The starting design is an antibody Fv set against a GDYXXLXY domain-containing protein from Erythrobacteraceae, possibly just one domain of it. Every structure and binding effect here is a computed estimate, presumably reasonable but never measured.

Target: MRRPFALAAALALPLAGLGLSWAAAEYTSRQGTVWHVPITGYDPRDILRGHYVIYTYDWPGLETAARDRQFGDTLCLEGNAPHLTRAFPPQGRPCAAFVTARGGWNDPEGGLASGRLYVAQERATELERRLADPALQGMVRIRVREDGHLTPLDITFRERDGEAAQTTRNER

Starting design: VH: EVQLVESGGGLVKPGGSLKLSCAASGFFFLLYAMSWVRQSPEKRLEWVATINAVIGNTYYPDSVKGRFTISRDNAKNTLYLQMSSLRSDDTAIYYCTRIKNGYHVQDYWGQGTILTVSS VL: DIVVTQSPKFMSTSAGDRVSITCKARQDELSWRNWYQQKPGQSPKLLIYRASTRNTGVPDRFTGSGSGTDFTLTISSVQSEDVADYFCQQGSFSTYTFGAGTKLELK

Numbering runs sequentially along each chain. Binder residues are marked HC (heavy chain) or LC (light chain), and unmarked residues are the target's.

In CDR-H1, HC Phe28 rests on Leu62 and Phe71, HC Leu30 and HC Leu31 lie against Trp105, and HC Tyr32 hydrogen-bonds to Glu63. CDR-H2 covers Ile54 and Ala113, while CDR-H3 reaches Glu63, Thr40 and Arg160. LC Trp32 and LC Arg50 meet Pro134 and Arg160, and LC Phe93 sits among Tyr42, Pro44 and Ala132. Each round mutates the working design, the best so far, and is compared with it.

What does HC p.Leu30Gln do in CDR-H1?

Result: It is predicted to diminish binding sharply. The leucine lies against Trp105, whereas the glutamine variant cannot be placed reliably on the target. A polar amide is probably a poor substitute for a hydrocarbon beside that indole ring.

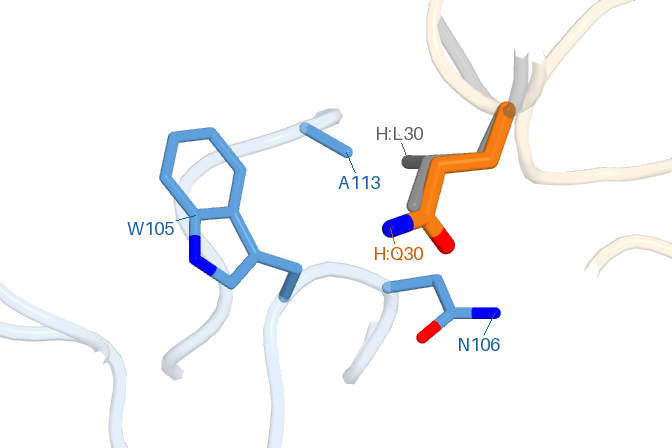
HC p.Leu30Gln is laid onto the earlier pose near Trp105, Asn106 and Ala113, with the old side chain gray, the new one orange and target residues blue. In every panel, a dashed line is a polar contact in that particular model; a bond that most other predictions lack is treated as absent in the text.

How does LC p.Ser92Tyr fare in CDR-L3?

Result: Computed binding goes up, and this becomes the working design. The serine has no lasting contact, but the tyrosine reaches Arg45, whose long side chain and flat, charged tip plausibly suit an aromatic neighbor. HC Leu30 also gains Ala113, HC Ala53 gains Thr56, and HC Asn52 hydrogen-bonds to the Gly41 backbone, although HC Tyr103 loses its hold on Arg160.

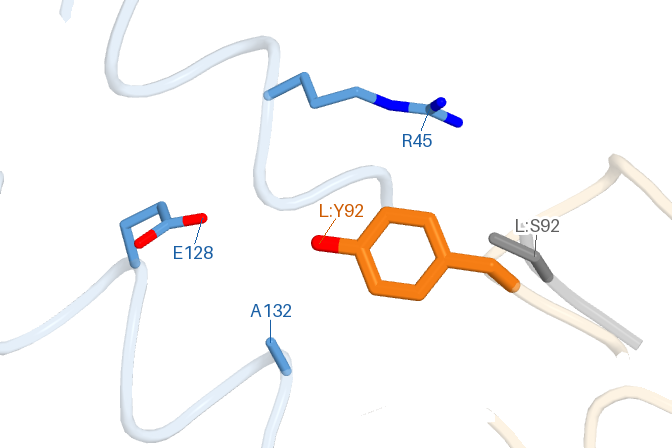
LC p.Ser92Tyr is shown with Arg45, Glu128 and Ala132.

What follows from HC p.Gly102Thr/LC p.Tyr92Ile?

Result: The pair is expected to hurt badly. No dependable pose emerges. In the working design, the backbone of HC Gly102 hydrogen-bonds to Thr40 and Arg160, and a branched threonine may crowd that close approach. The ring on Arg45 disappears too, so either mutation could be responsible.

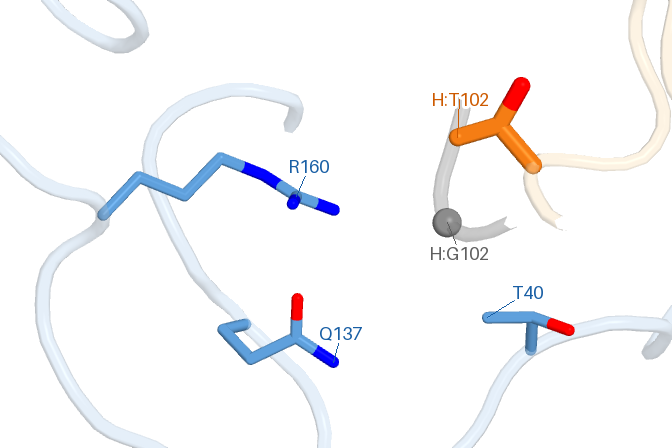
HC p.Gly102Thr appears beside Thr40, Gln137 and Arg160.

What about two acids, HC p.Asn52Asp/HC p.Tyr103Glu?

Result: Computed binding goes down steeply. HC Glu103 forms a salt bridge with Arg160, which the tyrosine only grazes. However, HC Asp52 loses the hydrogen bond to the Gly41 backbone, perhaps because a carboxylate cannot donate one as an amide can. The pose shifts, and contacts with Asn106, Ala113 and Thr56 go. One new salt bridge does not ensure a better interface.

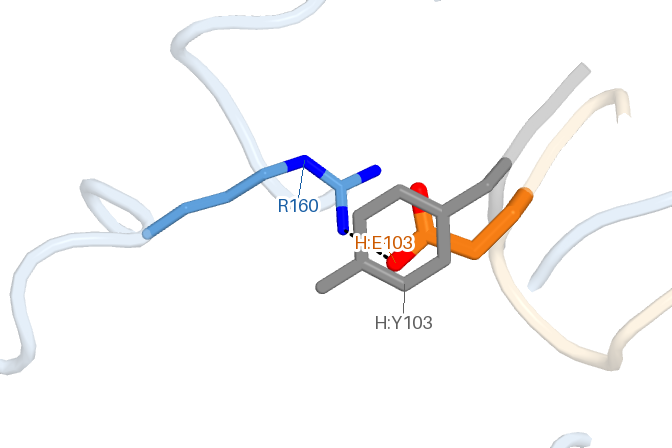
HC p.Tyr103Glu is drawn with Arg160.

Where does HC p.Tyr103His/LC p.Leu30Ile lead?

Result: These mutations are predicted to diminish binding. Histidine skims Arg160 as tyrosine does, and isoleucine keeps the CDR-L1 contact with Pro134. Elsewhere, HC Asn101 gains Asp58, but packing on Thr56 and Ser114 is lost, as is a hydrogen bond from LC Arg50 to the Pro134 backbone. The mutated residues' own contacts do not explain the decline.

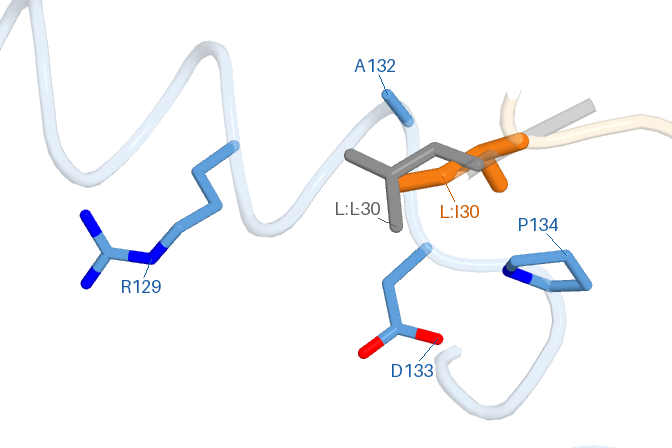
LC p.Leu30Ile is shown near Arg129, Ala132, Asp133 and Pro134.

How does CDR-H3 respond to HC p.Asn101Leu/HC p.Tyr103Gly?

Result: A large drop in binding is predicted, and the placement becomes uncertain. HC Asn101 normally rests on Thr40, and HC Tyr103 brushes Arg160. Losing a polar group on one side of HC Gly102 and adding flexibility on the other may unsettle the loop, though the two effects cannot be separated.

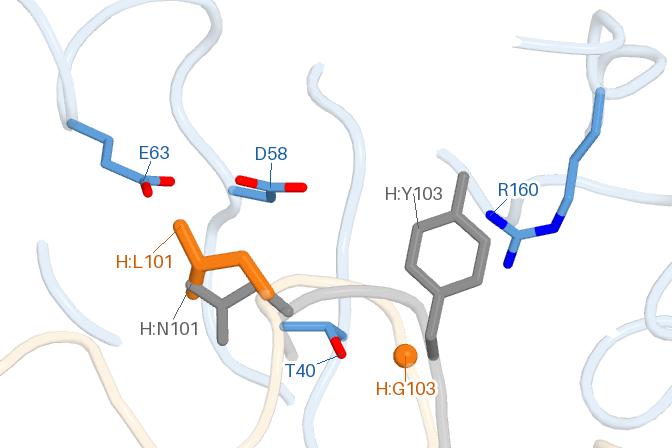
HC p.Asn101Leu/HC p.Tyr103Gly is shown with Thr40, Asp58, Glu63 and Arg160.

What difference does one hydroxyl make in LC p.Phe93Tyr?

Result: It is expected to hurt. Phenylalanine fits against Tyr42, Pro44 and Ala132 while its backbone hydrogen-bonds to Arg45. Tyrosine keeps only Pro44 and Ala132, and HC Leu30 slips off Asn106 and Ala113. This largely nonpolar niche seems to have little room for a polar tip.

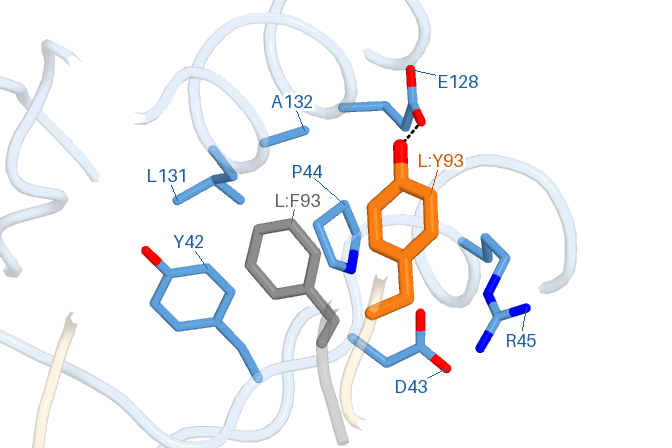
LC p.Phe93Tyr appears among Tyr42, Pro44, Arg45, Ala132 and their neighbors.

And HC p.Leu30Phe, back in CDR-H1?

Result: Computed binding goes down. The ring keeps Trp105 and reaches Phe71 but gives up Asn106 and Ala113. As the pose shifts, HC Phe28 trades Trp105 for Ala66, and HC Leu31 leaves Ala113. Taken with the larger setback from glutamine, this suggests that the site prefers a nonpolar side chain of about leucine's size.

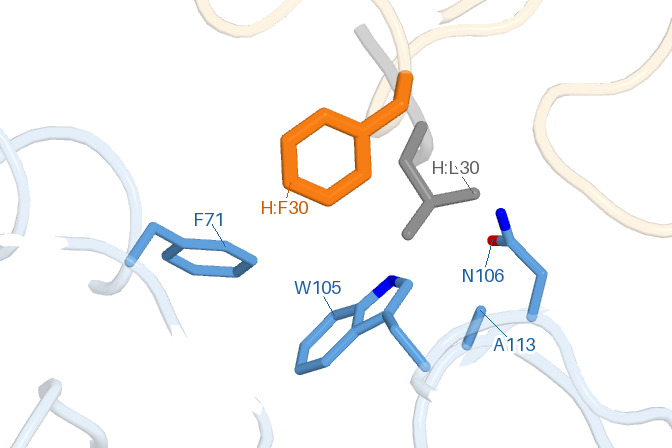
HC p.Leu30Phe is drawn with Phe71, Trp105, Asn106 and Ala113.

What happens with LC p.Leu30Trp/LC p.Thr95Leu?

Result: The combination is predicted to diminish binding greatly. LC Leu30 sits on Pro134 and LC Thr95 grazes Arg45, but neither replacement keeps a stable contact. CDR-H1 gains packing on Glu63 and Ala66 while losing some on Trp105, Asn106 and Ala113. The extra bulk may not fit, although which mutation matters more is unclear.

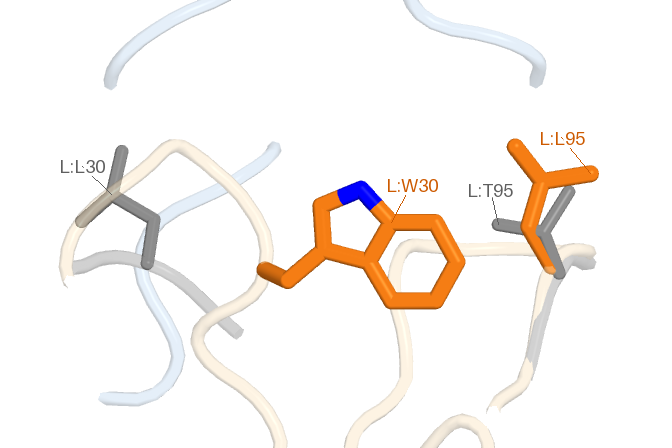
LC p.Leu30Trp/LC p.Thr95Leu is shown with the old binder laid onto the new pose, and no target residue is close enough to be drawn.

What comes of HC p.Tyr32Met/LC p.Phe93Leu?

Result: Computed binding goes far down, with no trustworthy pose. Methionine cannot reproduce the tyrosine's hydrogen bond to Glu63, and leucine offers less surface than phenylalanine to Tyr42, Pro44 and Ala132. Either loss could account for the outcome.

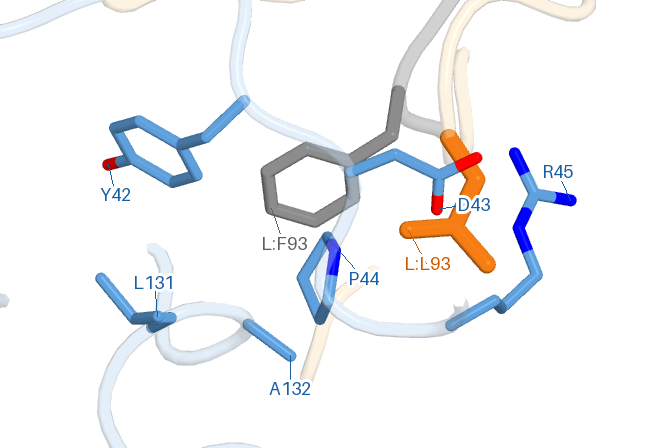
LC p.Phe93Leu is laid onto the earlier pose near Tyr42, Pro44, Arg45 and Ala132.

How does HC p.Leu30Lys/HC p.Arg98Tyr turn out?

Result: It is expected to hurt severely. The complex again lacks a convincing arrangement. Lysine puts a charge where leucine meets Trp105, Asn106 and Ala113, and tyrosine cannot form the arginine's salt bridge with Glu63. The first echoes the glutamine round, but neither is tested alone.

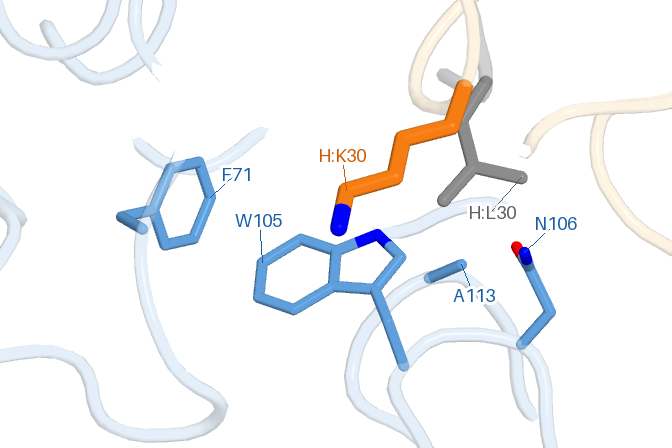
HC p.Leu30Lys is shown with Phe71, Trp105, Asn106 and Ala113.

What is the effect of HC p.Phe27Thr in CDR-H1?

Result: The mutation is predicted to diminish binding. Threonine hydrogen-bonds to Glu63, which the phenylalanine hardly reaches, and HC Asn101 gains a hydrogen bond to Asp58. Yet HC Ala53 leaves Thr56, HC Tyr59 leaves Asp43, and LC Leu30 leaves Pro134. The ring may support the loop's shape, and the new polar contacts apparently do not repay the lost packing.

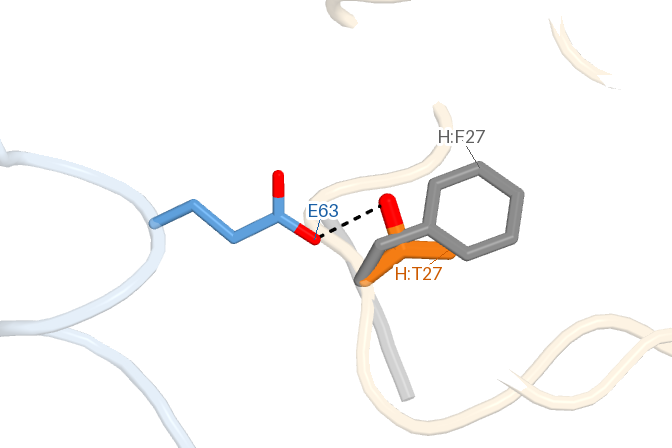
HC p.Phe27Thr is drawn beside Glu63.

What does LC p.Ala51Ile/LC p.Ser94Tyr bring?

Result: The pair is expected to help, and both mutations enter the working design. In CDR-L2, LC position 51 has no persistent contact before or after. In CDR-L3, tyrosine replaces an unengaged serine, lies over Gly41 and hydrogen-bonds to the backbone of Gly41 and Tyr42. Glycine leaves the main chain accessible, which plausibly suits a ring tipped with a hydroxyl. The pose shifts, bringing HC Phe28 and HC Tyr32 against Glu63, while HC Phe28 leaves Trp105 and HC Leu30 leaves Asn106 and Ala113. The tyrosine is the likelier contributor, but no variant isolates it.

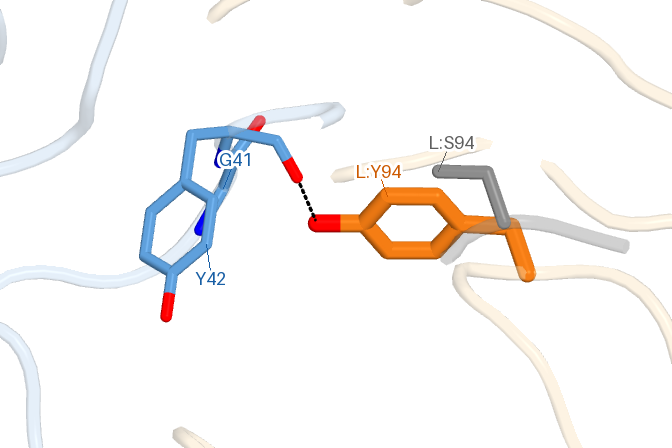
LC p.Ser94Tyr appears with Gly41 and Tyr42.

What do we get from HC p.Lys100Arg/LC p.Phe93Ile?

Result: Computed binding goes down. Neither basic residue at HC position 100 engages the target steadily. Isoleucine touches Asp43, Pro44 and Arg45 but loses Tyr42, Ala132 and the backbone hydrogen bond to Arg45. The pose moves, and HC Asn101 trades its hydrogen bond to Asp58 for packing on Thr40. A poorer fit at LC position 93 would agree with the earlier rounds, though the arginine may contribute.

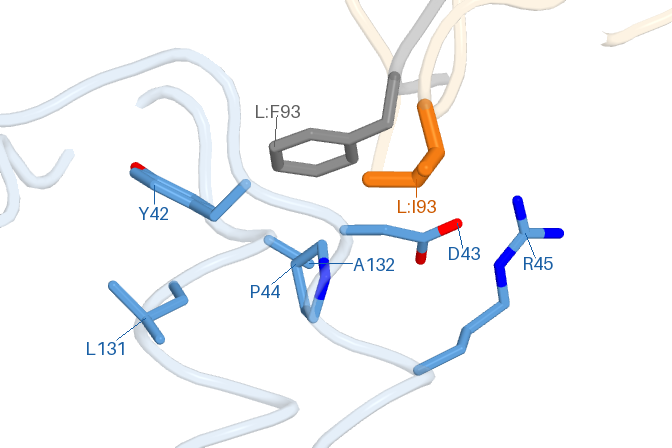
LC p.Phe93Ile is shown among Tyr42, Asp43, Pro44, Arg45, Leu131 and Ala132.

The best design overall carries LC p.Ala51Ile/LC p.Ser92Tyr/LC p.Ser94Tyr. It is predicted to bind far better than the start, with a confidently modelled interface.

Final design: VH: EVQLVESGGGLVKPGGSLKLSCAASGFFFLLYAMSWVRQSPEKRLEWVATINAVIGNTYYPDSVKGRFTISRDNAKNTLYLQMSSLRSDDTAIYYCTRIKNGYHVQDYWGQGTILTVSS VL: DIVVTQSPKFMSTSAGDRVSITCKARQDELSWRNWYQQKPGQSPKLLIYRISTRNTGVPDRFTGSGSGTDFTLTISSVQSEDVADYFCQQGYFYTYTFGAGTKLELK

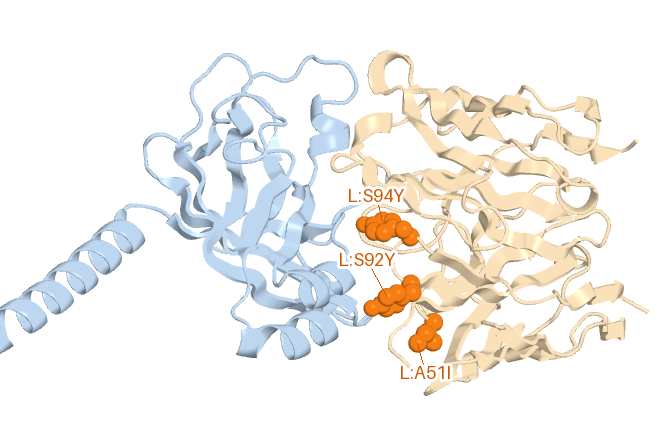
The final complex shows the target in pale blue, the binder in pale orange and the side chains that differ from the start as orange spheres.

So what does this target want? The predictions favor three aromatic residues in CDR-L3: LC Tyr92 on Arg45 and Ala132, LC Phe93 among Tyr42, Pro44 and Ala132, and LC Tyr94 reaching the backbone of Gly41 and Tyr42. Nearby, LC Leu30 and LC Trp32 give Pro134 nonpolar cover.

Across the heavy chain, the favored design pairs HC Phe28 and the hydrogen-bonding HC Tyr32 with Glu63, and puts aliphatic HC Val54 and HC Ile55 on Ala113 and Ile54. Polar HC Tyr59 and HC Asn101 meet Asp43 and Asp58, while the small HC Gly102 offers its backbone to Thr40 and Arg160. Several of these preferences rest only on contacts or paired mutations.

The predictions argue against replacing LC Phe93, HC Phe27 or HC Leu30, although the last is tested only before the pose shifts and is not a main contact in the final design. They also discourage adding an isolated salt bridge or hydrogen bond at the expense of packing elsewhere.